# Shaping a minibinder against a bacterial acetyltransferase

We begin with a helical minibinder of 85 residues that has no reliable placement on its target, a bacterial acetyltransferase.

Here is the target: MRVWKMDIGEGAIISRSAKLDKTNPRGIHIGKYSVVAFGAAILTHDWVNDRNRDVRIGDNCFIGAHAIILPGVTIGDNCIVSAASVVARDIPAGSLVAGNPARVVESNVKTTHYGIRVRERIEPPESHYVESRNPAEPRQR

And here is the starting design: MRRLRELSANDPEFKEIGRQFQRELFGDDYDDDYDPDSLEYLFEFAVSYRNKLDKGSPEVHRLAAEMYEKFGISVDDIIEAFLRR

Predicted complex (target, then binder):
Amino acid sequence: MRVWKMDIGEGAIISRSAKLDKTNPRGIHIGKYSVVAFGAAILTHDWVNDRNRDVRIGDNCFIGAHAIILPGVTIGDNCIVSAASVVARDIPAGSLVAGNPARVVESNVKTTHYGIRVRERIEPPESHYVESRNPAEPRQR
Amino acid sequence: MRRLRELSANDPEFKEIGRQFQRELFGDDYDDDYDPDSLEYLFEFAVSYRNKLDKGSPEVHRLAAEMYEKFGISVDDIIEAFLRR
Repeated sequence: MRVWKMDIGEGAIISRSAKLDKTNPRGIHIGKYSVVAFGAAILTHDWVNDRNRDVRIGDNCFIGAHAIILPGVTIGDNCIVSAASVVARDIPAGSLVAGNPARVVESNVKTTHYGIRVRERIEPPESHYVESRNPAEPRQR
Repeated sequence: MRRLRELSANDPEFKEIGRQFQRELFGDDYDDDYDPDSLEYLFEFAVSYRNKLDKGSPEVHRLAAEMYEKFGISVDDIIEAFLRR
């Protein structure tokens, strides 16, 4: 059995409702431990120019729900694509992007498996206060 | 985790919190393929929430607090339960 139809890295999670372009499955490359969330679309055929163009998504990325990745886009390792973003250009590694068209909102982002942001812990633990750094929201146990 | 599966399948209040998360994160344009009984959607929401840091809306933060207050379940608990599968 041939396995090179779609290049899906070890541990990657592809939501059942994600729309991966099956007209050019060989053009889909998703890195290790990356997530393609529900309703996200990865398009690898440029119907305007009638050409197949690869999409490459690096390791440890999170492709948010209903995001659209256009043909020919390369997304580097450790990237977070916000929900409903339309990615029309290459995204450097370690980027958080949002919008239509998507733009880099934050650089030097570090992630672990599944595109989960890594926090540096140089001080005593803060009792698992990790949902956000919003000081107005009280933590509950 | 088995507790999360039971809540997701059987608890209407837990399911409603999940639907409200979806509405707050994606608006009225959410996909009909949404399955409130699936831990997969909860995981994807939890990661999305965790990764937004201090940019989440007040409603998203309130929903996270409500889930914790009512069920003792944090966003990190959801992520960890899914990863243990």

The structures we discuss are computed, so every effect on binding is a prediction, with no measurement behind it. In each round, a script makes replacements in the best design so far.

## Round 1: Ala65Ile and Phe82Tyr

We first enlarge the binder's Ala65 in helix 4 and add a hydroxyl to its Phe82 in helix 5. Neither has a known partner. The predicted effect is neutral. The binder remains unplaced, and we stay with the starting design.

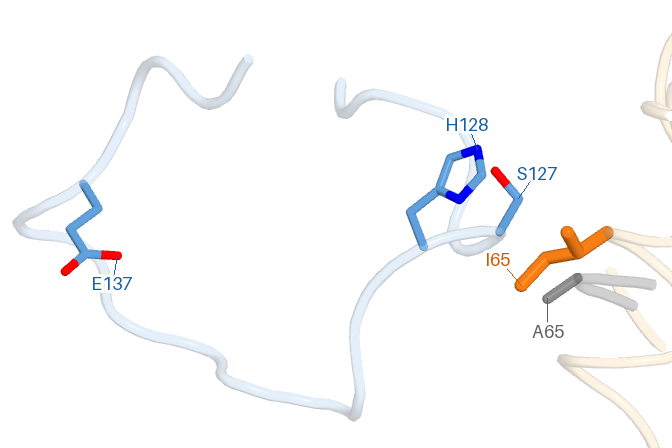
Ala65Ile near target Ser127, His128 and Glu137, with the old side chain gray, the new one orange and target residues blue. These views use one predicted model apiece and draw its polar contacts as dashes; the text counts only contacts that most of the models share.

## Round 2: Phe26Leu

Next, the binder's Phe26 in helix 2, with no dependable contacts, trades its ring for leucine. Again the predicted effect is negligible. We have no trustworthy interface to interpret, so phenylalanine stays.

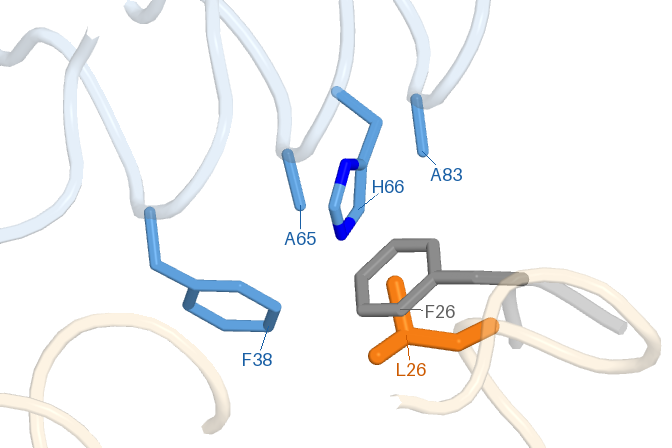
Phe26Leu beside target Phe38, Ala65, His66 and Ala83.

## Round 3: Glu44Trp and Ser48Trp

Now binder Glu44 and Ser48, a turn apart in helix 3 and without established partners, both become tryptophan. Here the predicted effect is negative, and we discard the pair. The large rings may be hard to accommodate, but the placement is too uncertain to tell.

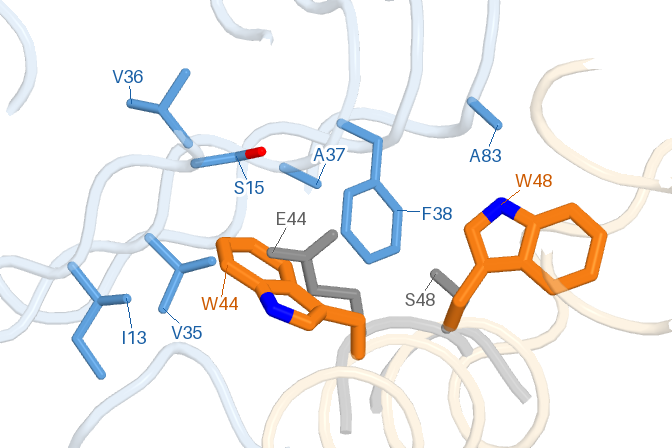
Glu44Trp and Ser48Trp with target Ile13, Ala37, Phe38 and Ala83.

## Round 4: Leu53Glu, Lys55Trp and His61Leu

These replacements alter binder loop residues Leu53 and Lys55, plus His61 in helix 4, none reliably touching the target. Their predicted effect is essentially nil. Rearranging charged and oily groups here leaves the binder unsettled, and nothing carries forward.

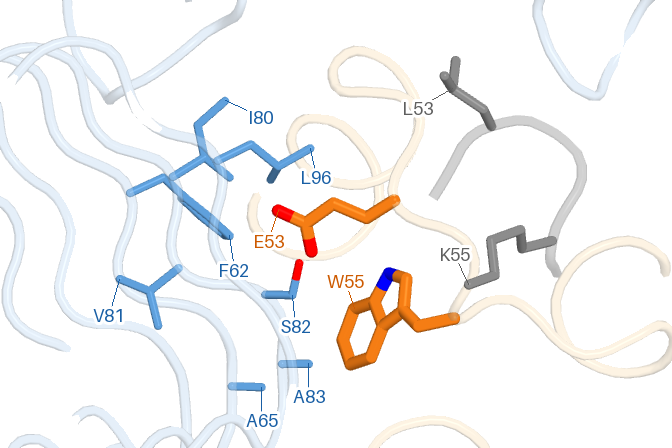
Leu53Glu and Lys55Trp near target Phe62, Ile80, Ser82 and Leu96, with the old binder laid onto the new pose.

## Round 5: Phe45His, Leu53Phe and Asp54Glu

The binder's Phe45 in helix 3 turns polar, while Leu53 and Asp54 in the following loop grow. Their partners are unknown. We get a negative predicted effect and drop all three. With no credible pose, contacts cannot tell us why.

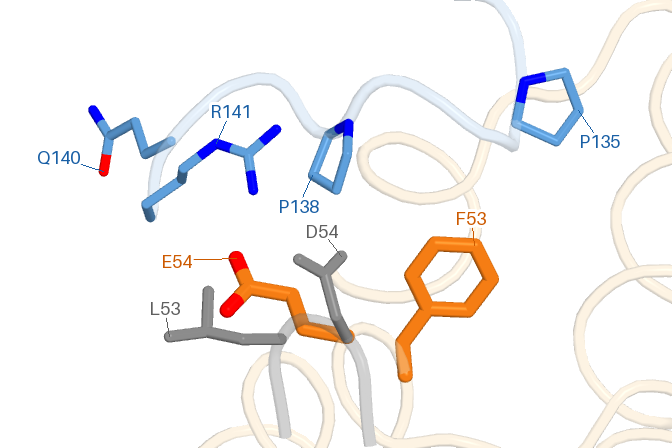
Leu53Phe and Asp54Glu near target Pro135, Pro138, Gln140 and Arg141, with the old binder laid onto the new pose.

## Round 6: Asp31Glu and Ser48Glu

Glutamate replaces the binder's loop residue Asp31 and its helix 3 residue Ser48, both still lacking defined contacts. The predicted effect is positive, and this becomes the best design so far.

Now we have an interface to read. Binder Glu48 rests against target Phe62 and Ala83 and hydrogen-bonds to the Ala83 backbone, while Glu31 finds no lasting partner. Glutamate offers a carbon stem for packing and a polar tip for bonding, so Glu48 is the likelier anchor, though the replacements arrive together.

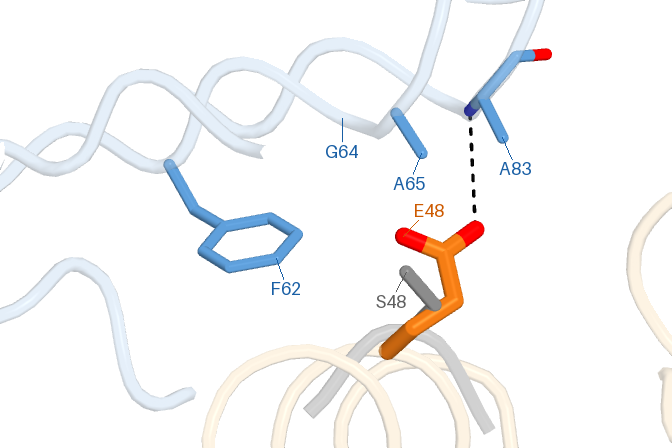
Ser48Glu with target Phe62, Gly64, Ala65 and Ala83.

## Round 7: Glu48Arg and Leu53Met

We reverse the charge of binder Glu48, which holds target Phe62 and Ala83, and replace loop residue Leu53, which grazes target Arg119. The predicted effect is strongly negative, so both are rejected. The binder loses its reliable placement altogether. Plausibly arginine, longer and a hydrogen-bond donor, cannot stand in for the carboxylate, although methionine may share the blame.

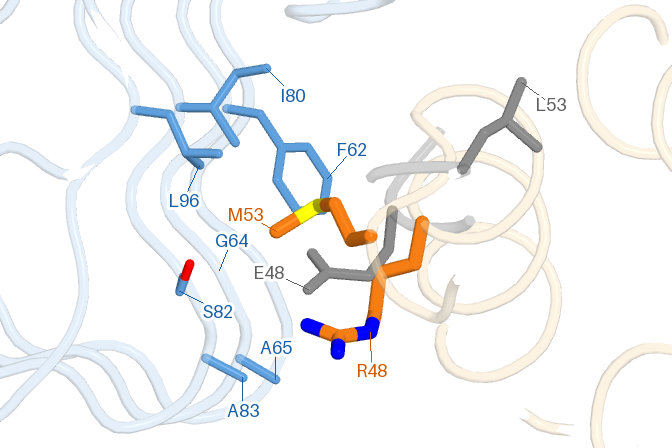
Glu48Arg and Leu53Met near target Phe62, Ile80, Ser82 and Ala83.

## Round 8: Tyr30Phe, Lys52Asn and Glu69Arg

Binder Tyr30, in a loop, leans on target His66, and Lys52, in helix 3, lies against target Ser82. Glu69, in helix 4, has no regular partner. Together, the replacements have a positive predicted effect, and we keep them.

Binder Asn52 now hydrogen-bonds to target Ser82, a natural match of short polar groups, while Phe30 and Arg69 make no consistent contact. Binder Asp33 gains packing with target Phe38, and Glu44 bonds to target Ser15. An acid-to-acid encounter between binder Asp54 and target Glu106 also disappears. Any of these could contribute.

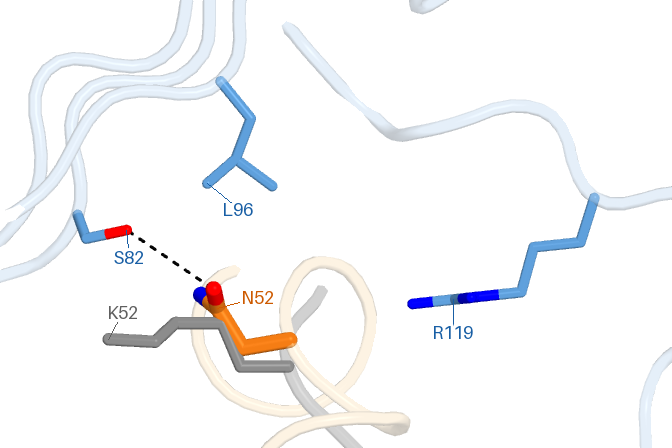
Lys52Asn with target Ser82, Leu96 and Arg119.

## Round 9: Glu48Leu and Lys55Leu

Leucine replaces binder Glu48, with its packing and its bond to target Ala83, and loop residue Lys55, which brushes target Leu96 and Val105. This time the predicted effect is negative, and we keep neither.

Leu48 still meets target Phe62 and Ala83 but cannot make the bond, and Leu55 only skims target Ser82. New contacts appear elsewhere, yet binder Asp33 loses target Phe38 and His66, and binder Phe82 loses target Ile13. This suggests that packing alone is insufficient at position 48.

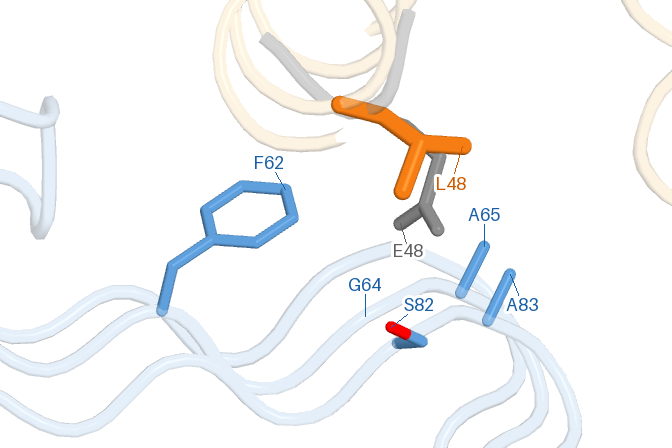
Glu48Leu with target Phe62, Ser82 and Ala83.

## Round 10: Phe45Met and Leu53Arg

Binder Phe45 in helix 3 hardly reaches target Phe38, and loop residue Leu53 hardly reaches target Arg119. Replacing both gives a positive predicted effect and a new best design so far.

The binder shifts, and flexible Met45 settles against target Phe38, perhaps fitting where a rigid ring could not. Yet binder Arg53 sits near the equally positive target Arg119, and contacts with target Phe38, Ser15 and Phe62 are lost by binder Asp33, Glu44 and Glu48, respectively. The contacts explain this gain only partly.

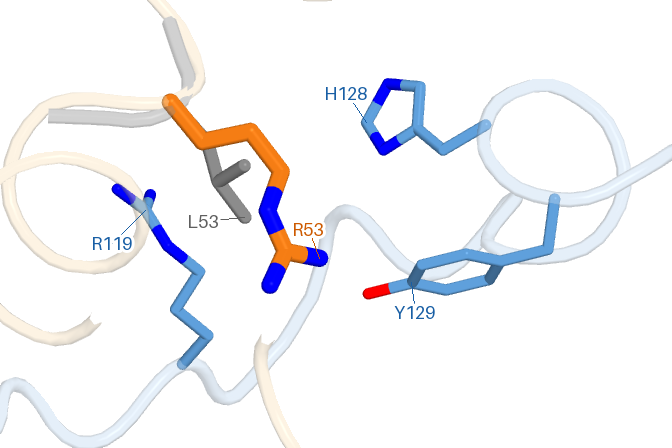
Leu53Arg with target Arg119, His128 and Tyr129.

## Round 11: Glu48Gln and Asp54Gln

Here two binder acids become amides. Glu48 bonds to the backbone of target Ala83, and loop residue Asp54 forms a salt bridge with target Arg119. The predicted effect comes out negative, so the acids stay.

In a shifted pose, Gln48 touches target Phe62 but lacks the Ala83 bond, and Gln54 has no stable partner. Binder Arg50 also loses a backbone bond to target Arg119. Either acid may matter, or both.

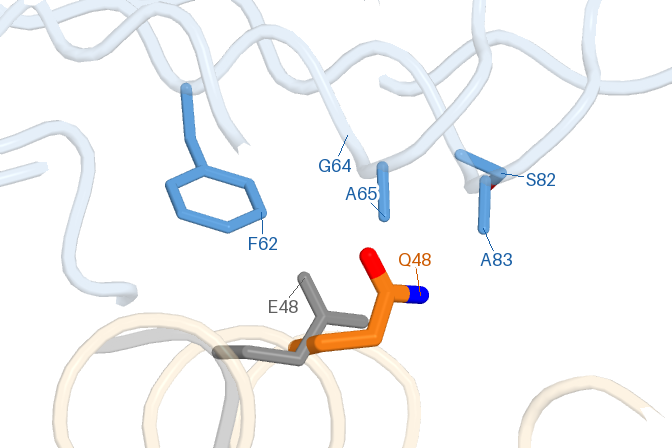
Glu48Gln with target Phe62, Gly64 and Ala83.

## Round 12: Asp33Ile and Leu83Phe

The binder's loop residue Asp33 hydrogen-bonds to target His66, and its helix 5 residue Leu83 rests on target Tyr114. For this pair, the predicted effect is sharply negative, and we set it aside.

Binder Phe83 actually reaches both target Tyr114 and Ile116, but Ile33 makes no lasting contact. Losing the histidine's polar partner is a plausible cost, though the larger ring could also fit poorly.

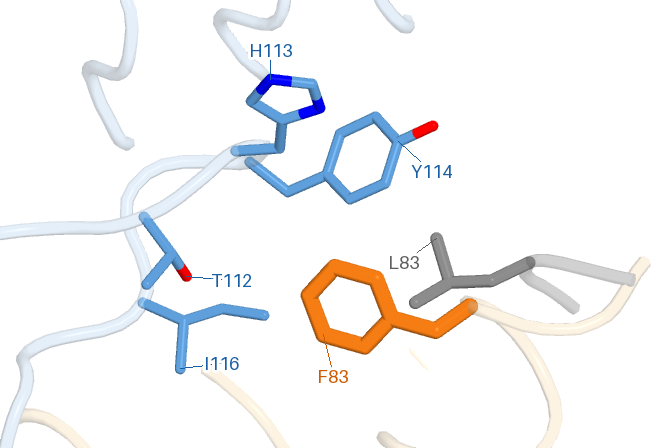
Leu83Phe with target Thr112, His113, Tyr114 and Ile116.

## Round 13: Phe26Val and Glu40Gln

Binder Phe26 in helix 2 lies against target Phe38, Ala65 and Ala83. Glu40 in helix 3 skims target Ile13 through Arg16. The predicted effect is positive, and both replacements carry forward.

Val26 nestles against target Ala65, His66 and Ala83, while Gln40 stays in light contact. As the pose shifts, binder Tyr34 meets target Phe38, Tyr41 bonds to target Ser17, and Glu48 regains target Phe62. The compact valine may allow better seating, but we cannot separate it from the loss of charge at position 40.

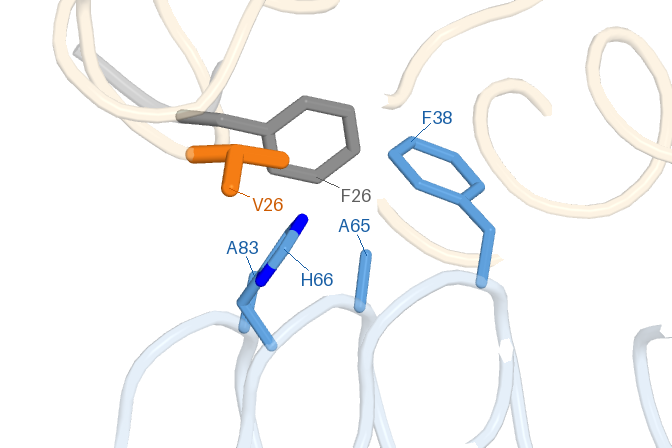
Phe26Val with target Phe38, Ala65, His66 and Ala83.

## Round 14: Val26Ala, Tyr34Phe and Glu44Leu

Binder Val26 contacts target Ala65, His66 and Ala83, and loop residue Tyr34 contacts target Phe38. Glu44 in helix 3 lies against target Ala37 and Phe38, bonding to the latter's backbone. We see a large negative predicted effect and reject the set.

The binder moves, Ala26 scarcely reaches the target, and Phe34 loses contact. Leu44 finds target Ile13, Val35 and Phe38 but cannot supply the bond. That oily contact apparently fails to cover the combined losses.

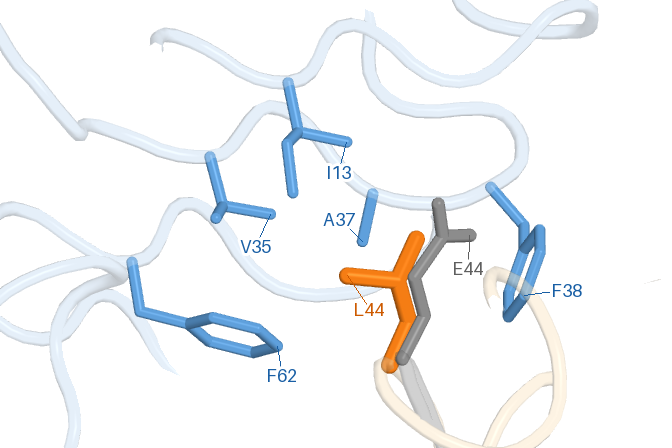
Glu44Leu with target Ile13, Val35, Ala37 and Phe38, with the old binder laid onto the new pose.

## Round 15: Lys55Tyr

The binder's loop residue Lys55, now just brushing target Ser82, becomes tyrosine. On its own, this has a positive predicted effect, and we adopt it.

Tyr55 rests on target Val105 and hydrogen-bonds to target Glu106. A ring with a hydroxyl likely suits these neighbors, one oily and one acidic. Elsewhere, binder Asp33 takes over from Tyr34 against target Phe38, and Tyr41 releases target Ser17.

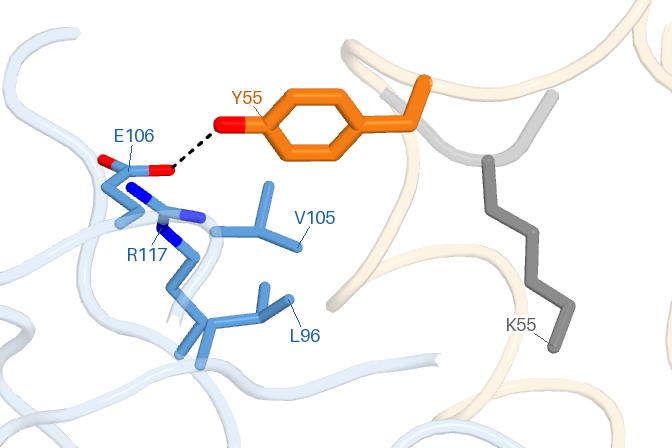
Lys55Tyr with target Leu96, Val105, Glu106 and Arg117, with the old binder laid onto the new pose.

## Round 16: Ala64Val

Binder Ala64 in helix 4 has no regular contact with the target. Enlarging it has a strongly negative predicted effect, so alanine stays. Val64 finds no partner either, yet the pose shifts and binder Asp33 loses target Phe38. Direct contacts offer no explanation, but branched valine may disturb the helix or its packing within the binder.

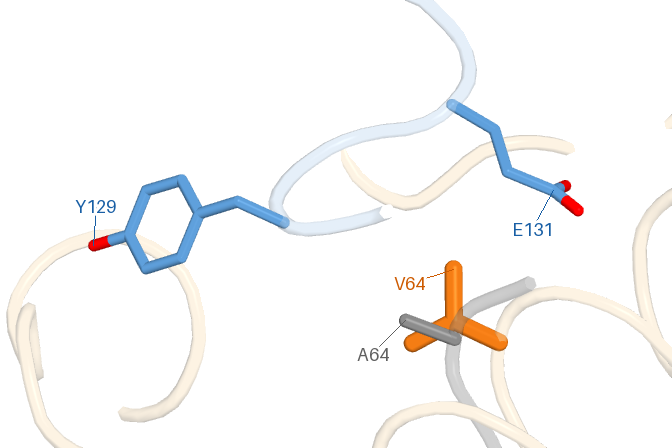
Ala64Val near target Tyr129 and Glu131.

## Round 17: Glu44Gly and Tyr49Phe

Both replacements fall in binder helix 3, where Glu44 holds target Ala37 and Phe38 and Tyr49 has no consistent partner. The predicted effect is heavily negative, and neither survives. Gly44 merely grazes target Phe62, and Phe49 gains nothing. Glycine is the likelier culprit, since it gives up the bond to the Phe38 backbone and tends to loosen helices.

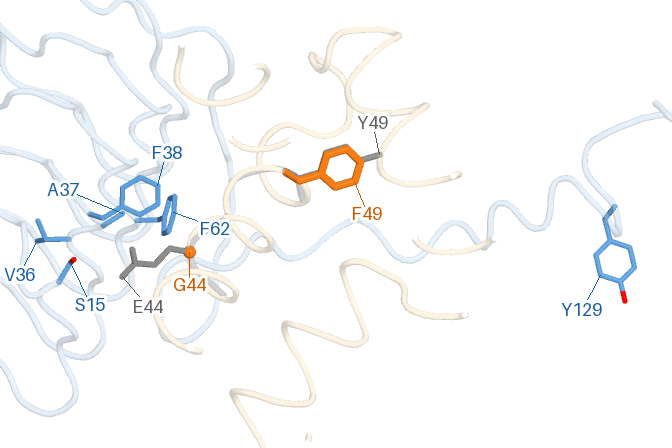
Glu44Gly and Tyr49Phe near target Ala37, Phe38, Phe62 and Tyr129.

## What this target wants

The overall best comes from round 15, with a confidently modeled interface and far better predicted binding than the start.

Here is its sequence: MRRLRELSANDPEFKEIGRQFQRELVGDDFEDDYDPDSLQYLFEMAVEYRNNRDYGSPEVHRLAAEMYRKFGISVDDIIEAFLRR

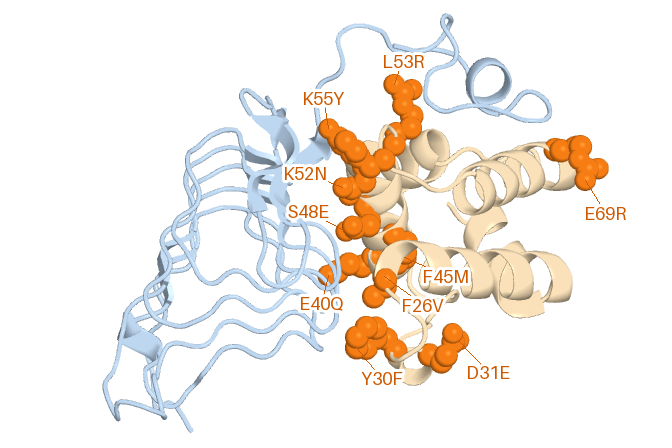
The whole final complex, with the target pale blue, the binder pale orange and side chains that differ from the start as orange spheres.

Binder helix 3 carries the interface. The predictions favor glutamates at 44 and 48, which pack while bonding to the backbones of target Phe38 and Ala83. Around them, binder Tyr41 and Met45 cover target Phe38, while Phe43 and Val47 provide hydrophobic contact with target Tyr114, Ile116 and Phe62. Binder Arg50 and Asn51 bond to the backbone of the target's Gly115 to Arg117 strand, and Asn52 to target Ser82.

At the edges, the predictions favor a compact hydrophobe at binder position 26 beside target Ala65, aspartates at 33 and 54 for target His66 and Arg119, and tyrosine at 55 for target Val105 and Glu106. Of these, only the tyrosine is tested alone.

The predictions argue against added bulk at binder position 64 and, in combined replacements, against giving up the acids at 33, 44, 48 and 54. Above all, they favor side chains that pack and hydrogen-bond at once over those that offer only more oily surface.